The target is a transcriptional repressor from Flavobacteriales.

Target sequence: MIMVDNKLIDVTFKKYGLRKTSFRKNLFELFHNSLNSLSAKEISLRFSTSADKVSIYRALDSFEKSGLIHKVPDKNNLLRYSLCKSECTPNQHAHDHAHFLCSVCDETFCLDDFTLPSTKSHNGFLINDLKIIMEGTCVSCKSI

Starting nanobody, numbered sequentially along the chain: EVQLVESGGGLVQAGGSLRLSCVASGILIELYILAWYRQPPGNERDWVATIWRDIIVYADSVKGRFTVSRDNAKNTLYLQMNSLEPEDTATYYCWDKSRRIWGQGTLVTVSS

Predicted complex (target, then binder):
């Protein structure tokens, strides 16, 4: 629905301090229509005829810094993004929280209620970052 | 399988209030764009409101009278309808944008 999408996009971009452009609208819709996280490569392929790589990466950077999307942990060292499930503050996406990967539908969830241990060191190791990925069956897939 | 089930419709006099519920299964409603639509008798479905996370947008015809809310623990979307008018008579549907799935609808009749 064009009118519904425009009103939601307008309010969302205003809330997150994002300039509205035709490409950014389409990128926002891509994230909402996707059931899983997206890599920058997947996004680039989707928009290869309508946007250049620089514009894509600038939009992703702007969306991420605003709190609209966040970087998702990746076992293969690929850069992936997903919509934030809960409200994130600008420039504070990288708070430690667990992610849940549904092995049935491949959706990634942020477990904002799951408290991670706050530790800087353990057994002489300096811990710079903590990433926890849980894998299983989500509520939706479990009820099937 | 994703299912959306509306309830809470009924007959109410003009100026009255009703609260509709949409219970979802197979999805977590907090993650996706959900919407309320309504279909007046003999007409096409009209958009009422859309919710994503804490962002809610309304059609001009219902703004100030209708309120959308969500209970994530119950996986339920609500539509609180106040100051109802006969023009609000319709079958009300909830809708999942990503999967393009409709509920079965719940009938609201507002008598003058």

All structures and binding outcomes described here are computational predictions, and none has been measured.

## Step 1: G26P and W52Q

With G26P in CDR1 and W52Q in CDR2, predicted affinity was far lower than for the starting design, which remained the reference. The variant could not be placed reliably on the target. Gly26 had hydrogen-bonded through its backbone to target Ser140, while Trp52 lay against target Phe28, His32, Leu68 and Leu83. Proline restricts the backbone and glutamine is a polar substitute in a largely hydrophobic site, so either could have been responsible.

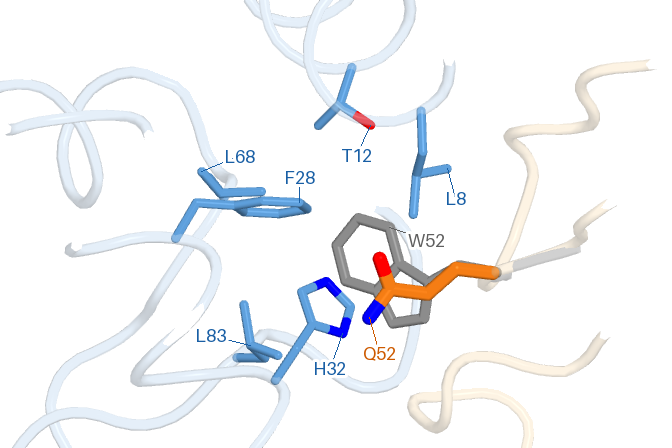
W52Q laid onto the earlier pose near target Phe28, His32, Leu68 and Leu83, with the old side chain gray, the new one orange and target residues blue. The close-ups each come from a single predicted structure, whose polar contacts are dashed; the text counts only contacts that most of the models share.

## Step 2: G26A and L31F

The CDR1 pair G26A and L31F outperformed the starting design in silico and became the reference. Ala26 kept the backbone hydrogen bond to target Ser140. Phe31, like the leucine, touched target Lys85 and Phe109, and binder Trp52 gained contact with target Thr12. An aromatic ring may cover the lysine's aliphatic stem and the neighboring phenylalanine better, though neither substitution was tested alone.

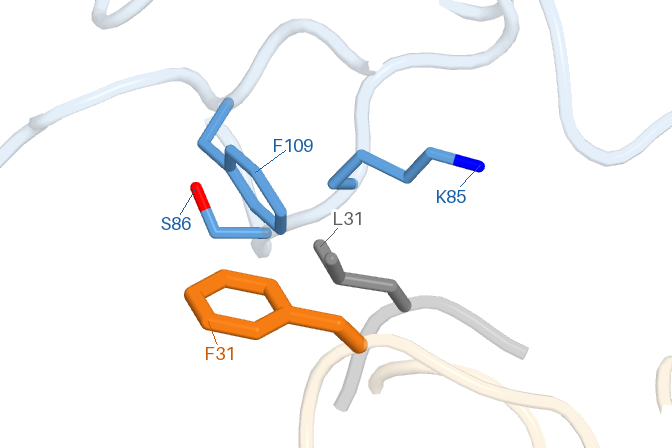
L31F beside target Lys85, Ser86 and Phe109.

## Step 3: I33S

Predicted affinity was higher with I33S in CDR1, and it was carried forward. Ile33 had simply rested against target His32; serine kept that contact and added a hydrogen bond, plausibly a better match for the polar imidazole. Elsewhere, binder Ser98 reached target Leu35, and binder Arg53 lost contact with target Glu87.

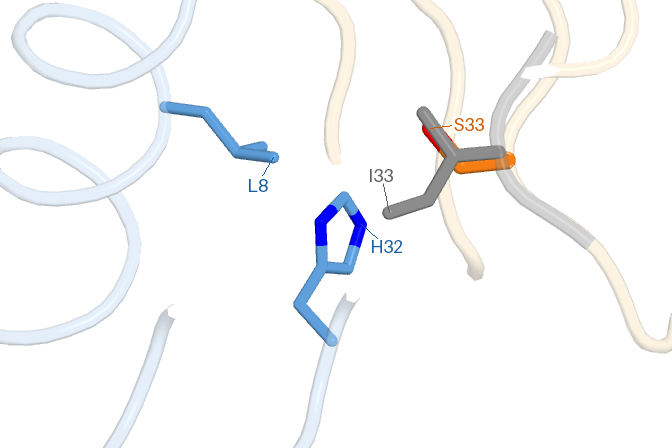
I33S with target Leu8 and His32.

## Step 4: F31V and R53W

The calculation strongly disfavored F31V combined with R53W, and gave no dependable binding geometry. Besides its side-chain contacts, Phe31 had a backbone hydrogen bond to target Lys85. Arg53, in CDR2, had hydrogen-bonded to target Tyr16 and the Cys84 backbone while lying along Cys84 and Lys85. Both substitutions thus bordered the same target loop, and this step could not separate their effects.

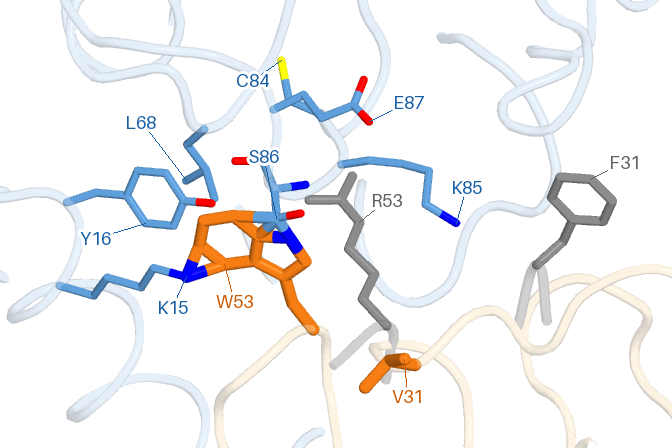
R53W and F31V near target Tyr16, Cys84, Lys85 and Glu87.

## Step 5: Y32H

Y32H, in CDR1, was inferior to the reference by the score. Binder Tyr32 had touched target Leu35 and Glu107 and hydrogen-bonded to the glutamate. Histidine held no consistent contact, and the salt bridge from binder Arg99 to Glu107 also disappeared. The shorter side chain probably could not span the distance covered by tyrosine's ring and hydroxyl.

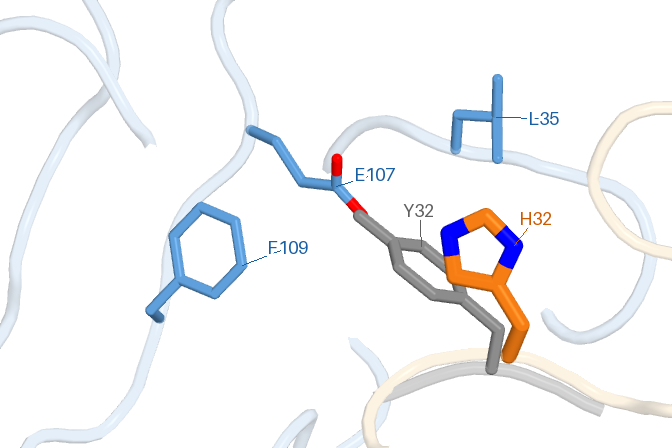
Y32H with target Leu35, Glu107 and Phe109.

## Step 6: Y32F and R53Y

Together, Y32F and R53Y underperformed the reference by a wide margin in silico. The binder's placement was uncertain, leaving only the old contacts to interpret. Phenylalanine lacks the hydroxyl suited to target Glu107, and tyrosine lacks the flexible guanidinium-tipped chain that had served at target Tyr16 and Cys84. Either change, or their combination, may have mattered.

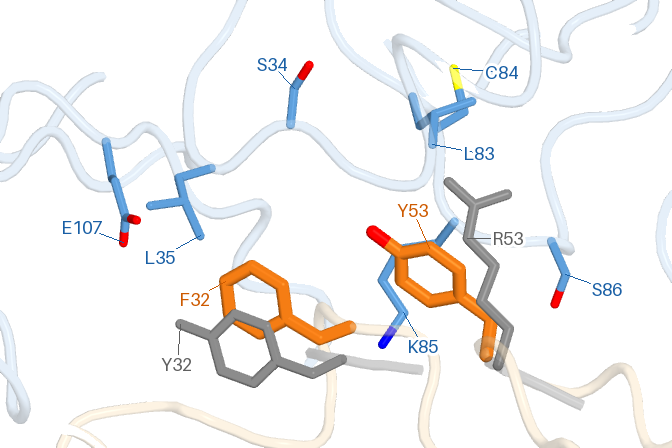
R53Y and Y32F near target Leu35, Cys84, Lys85 and Glu107.

## Step 7: F31Y

F31Y left predicted affinity essentially unchanged, so the reference kept Phe31. Tyrosine preserved the contacts with target Lys85 and Phe109, though not the backbone hydrogen bond to Lys85. The ring seems to be the useful part, with the hydroxyl tolerated but offering no evident benefit.

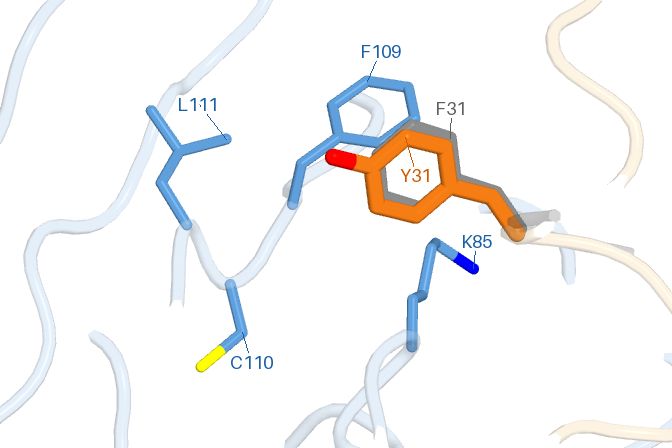
F31Y beside target Lys85, Phe109, Cys110 and Leu111.

## Step 8: Y32N and D54R

Pairing Y32N with D54R in CDR2 gave a much lower predicted affinity. Asp54 had formed a salt bridge with target Lys15 while sitting near the like-charged Glu87. Arginine switched partners and bridged to Glu87. Meanwhile, Asn32 lost tyrosine's hold on target Leu35 and Glu107, and binder Ser98 also left Leu35. The new ion pair apparently could not offset these losses, though the effect of the charge reversal alone is unknown.

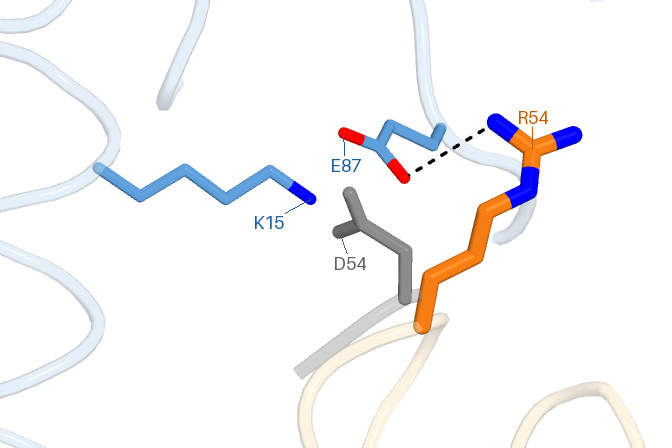
D54R with target Lys15 and Glu87.

## Step 9: F31Q and V57G

F31Q with V57G was far inferior by the score, and no trustworthy arrangement of the complex emerged. Val57, in CDR2, had nestled against Lys7, Leu8 and Val11 on a target helix. Glycine removed that side chain, while glutamine replaced the ring facing target Phe109. Losing nonpolar surface at two separate sites is a plausible explanation.

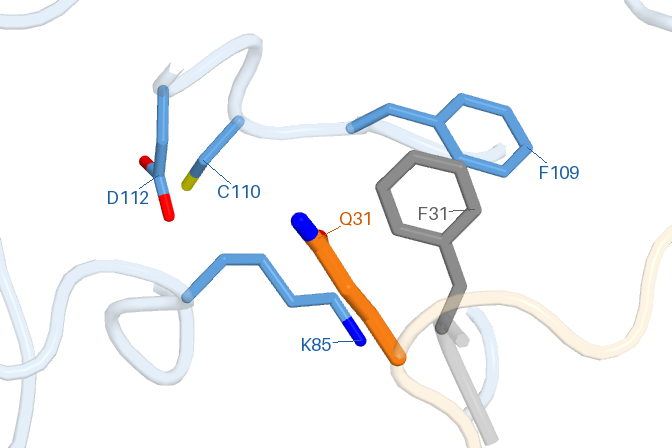
F31Q laid onto the earlier pose, near target Lys85, Phe109, Cys110 and Asp112.

## Step 10: F31M and Y32F

The calculation disfavored F31M plus Y32F. Met31 still touched target Lys85 and Phe109, without the backbone hydrogen bond, but Phe32 had no lasting partner. Binder Ser33 lost its packing against target His32, binder Lys97 lost its salt bridge to target Asp5, and framework Trp47 shifted from target Val4 to Asp5. The missing hydroxyl at binder position 32 is a reasonable suspect, although methionine may have contributed.

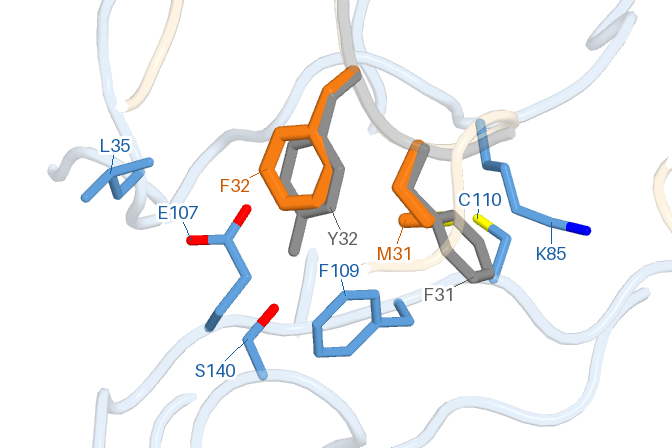
F31M and Y32F near target Leu35, Lys85, Glu107 and Phe109.

## Step 11: R53W

On its own, R53W performed on a par with the reference in silico and was not adopted. Tryptophan gave up the hydrogen bonds to target Tyr16 and Cys84 but lay against Leu83, Cys84 and Lys85, so its broad ring may have compensated. Binder Phe31 lost its packing against Lys85, and binder Glu30 came near the like-charged target Asp113. In hindsight, the large drop in step 4 more likely came from Val31 or from the combination.

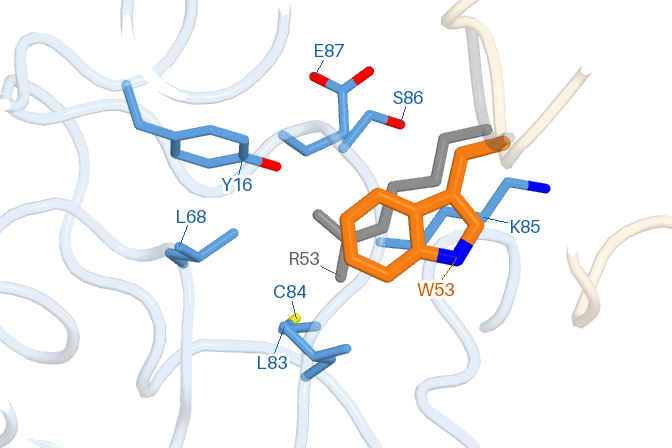
R53W with target Tyr16, Leu83, Cys84 and Lys85.

## Step 12: Y32P

Predicted affinity was lower with Y32P. Proline made no persistent contact with the target, and the bridge from binder Arg99 to target Glu107 vanished, as it had with histidine. Binder Leu28 also left target Val139, while binder Asp54 moved away from the like-charged Glu87. Losing tyrosine's reach probably hurt, and proline may additionally have distorted CDR1.

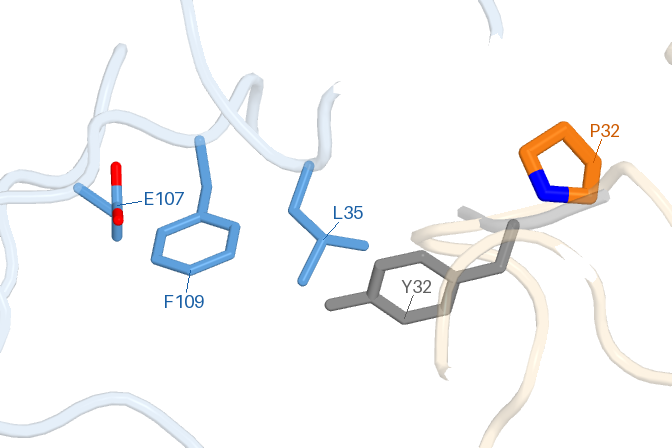
Y32P with target Leu35, Glu107 and Phe109.

## Step 13: L28E

The CDR1 substitution L28E underperformed the reference in silico. Leu28 had made a hydrophobic contact with target Val139, and glutamate found no stable replacement. A carboxylate has little to gain beside valine and likely preferred solvent.

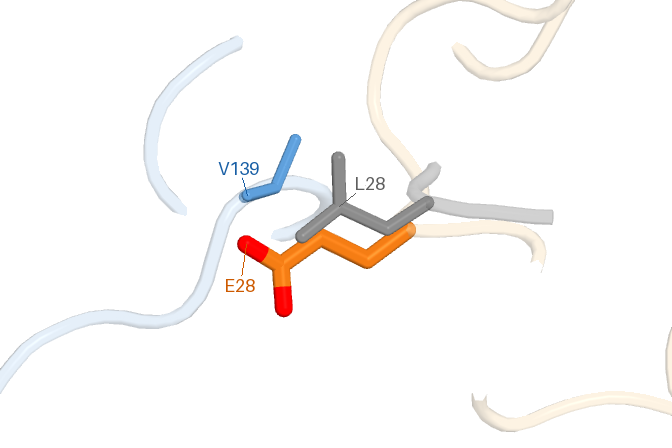
L28E beside target Val139.

## Step 14: Y32R and D54F

Y32R together with D54F was heavily disfavored by the calculation. Arg32 only grazed target Ser140 and did not pair with Glu107, despite its complementary charge. Phe54 lay against target Lys15, Tyr16 and Glu87, at the cost of the Lys15 salt bridge. Binder Leu28, Ser98 and Arg99 also lost their respective contacts with target Val139, Leu35 and Glu107. With Tyr32 removed as well, the cost of Phe54 remained unresolved.

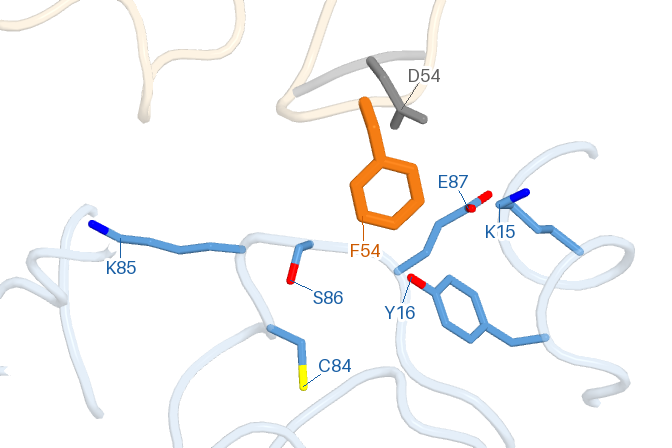
D54F near target Lys15, Tyr16 and Glu87.

## Step 15: W52F and K97Y

W52F combined with K97Y in CDR3 was superior by the score and became the reference. Phe52 kept tryptophan's contacts with target Leu8, Phe28, His32 and Leu83, and exchanged Thr12 for Lys85. Tyr97 gave up the salt bridge to target Asp5, stayed against target His32 and reached Ile2, which framework Tyr37 now touched too. Binder Phe31 shifted from target Lys85 to Ser86, and binder Trp47 from Val4 to Asp5. A better-fitting ring at 52 or new hydrophobic contact around Ile2 could explain the gain; the two were not separated.

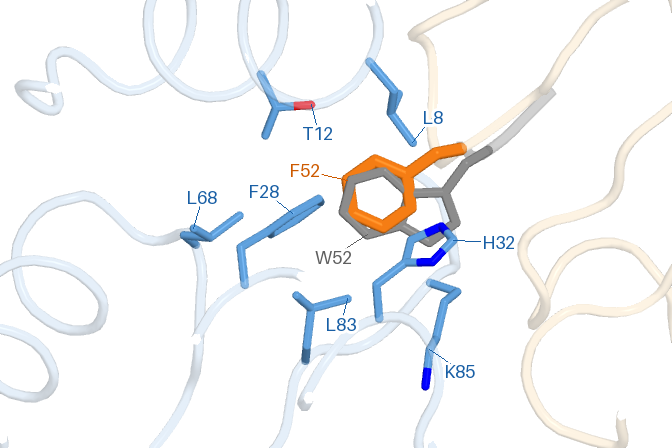
W52F among target Leu8, Phe28, His32, Leu83 and Lys85.

## The resulting design

The best design overall carried G26A, L31F, I33S, W52F and K97Y. Its interface was modelled with confidence, and its predicted affinity was far higher than at the start.

Final sequence: EVQLVESGGGLVQAGGSLRLSCVASAILIEFYSLAWYRQPPGNERDWVATIFRDIIVYADSVKGRFTVSRDNAKNTLYLQMNSLEPEDTATYYCWDYSRRIWGQGTLVTVSS

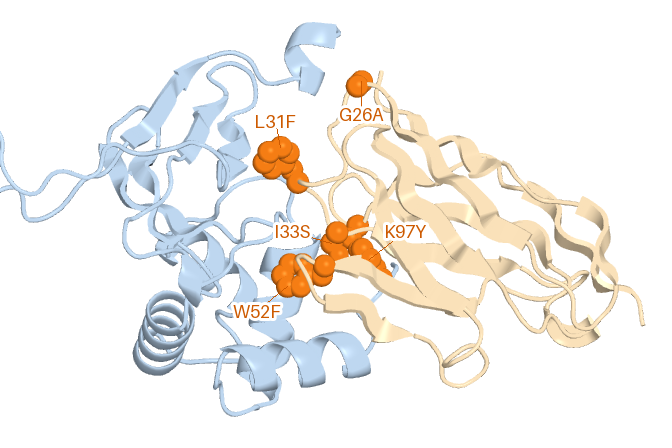
The final complex, with the target pale blue, the binder pale orange and side chains that differ from the start as orange spheres.

## What the target wants

The predictions favor keeping binder Tyr32, whose ring and hydroxyl suit target Glu107 and may support the Arg99 salt bridge. Every variant lacking it fared worse, including both single substitutions. They also favor a hydrophobic residue at binder position 28 against target Val139, phenylalanine or tyrosine at 31 against Phe109, and a small hydrogen-bonding serine at 33 against target His32.

Aromatic rings at binder positions 52 and 97, facing the target's Phe28 and Leu83 patch and its Ile2 respectively, were favored as a pair. Position 53 accepted arginine or tryptophan along the Cys84 loop. The best model also retained binder Ile55 and Val57 against the helix bearing target Leu8 and Val11, and salt bridges from binder Asp54 and Asp60 to target Lys15 and Lys7, though none was tested in isolation.

The calculations argue most directly against replacing Tyr32 or putting an acidic residue at 28. Proline at 26, valine, glutamine or methionine at 31, glutamine at 52, tyrosine at 53, arginine or phenylalanine at 54 and glycine at 57 also warrant caution, but each appeared only within a disfavored pair.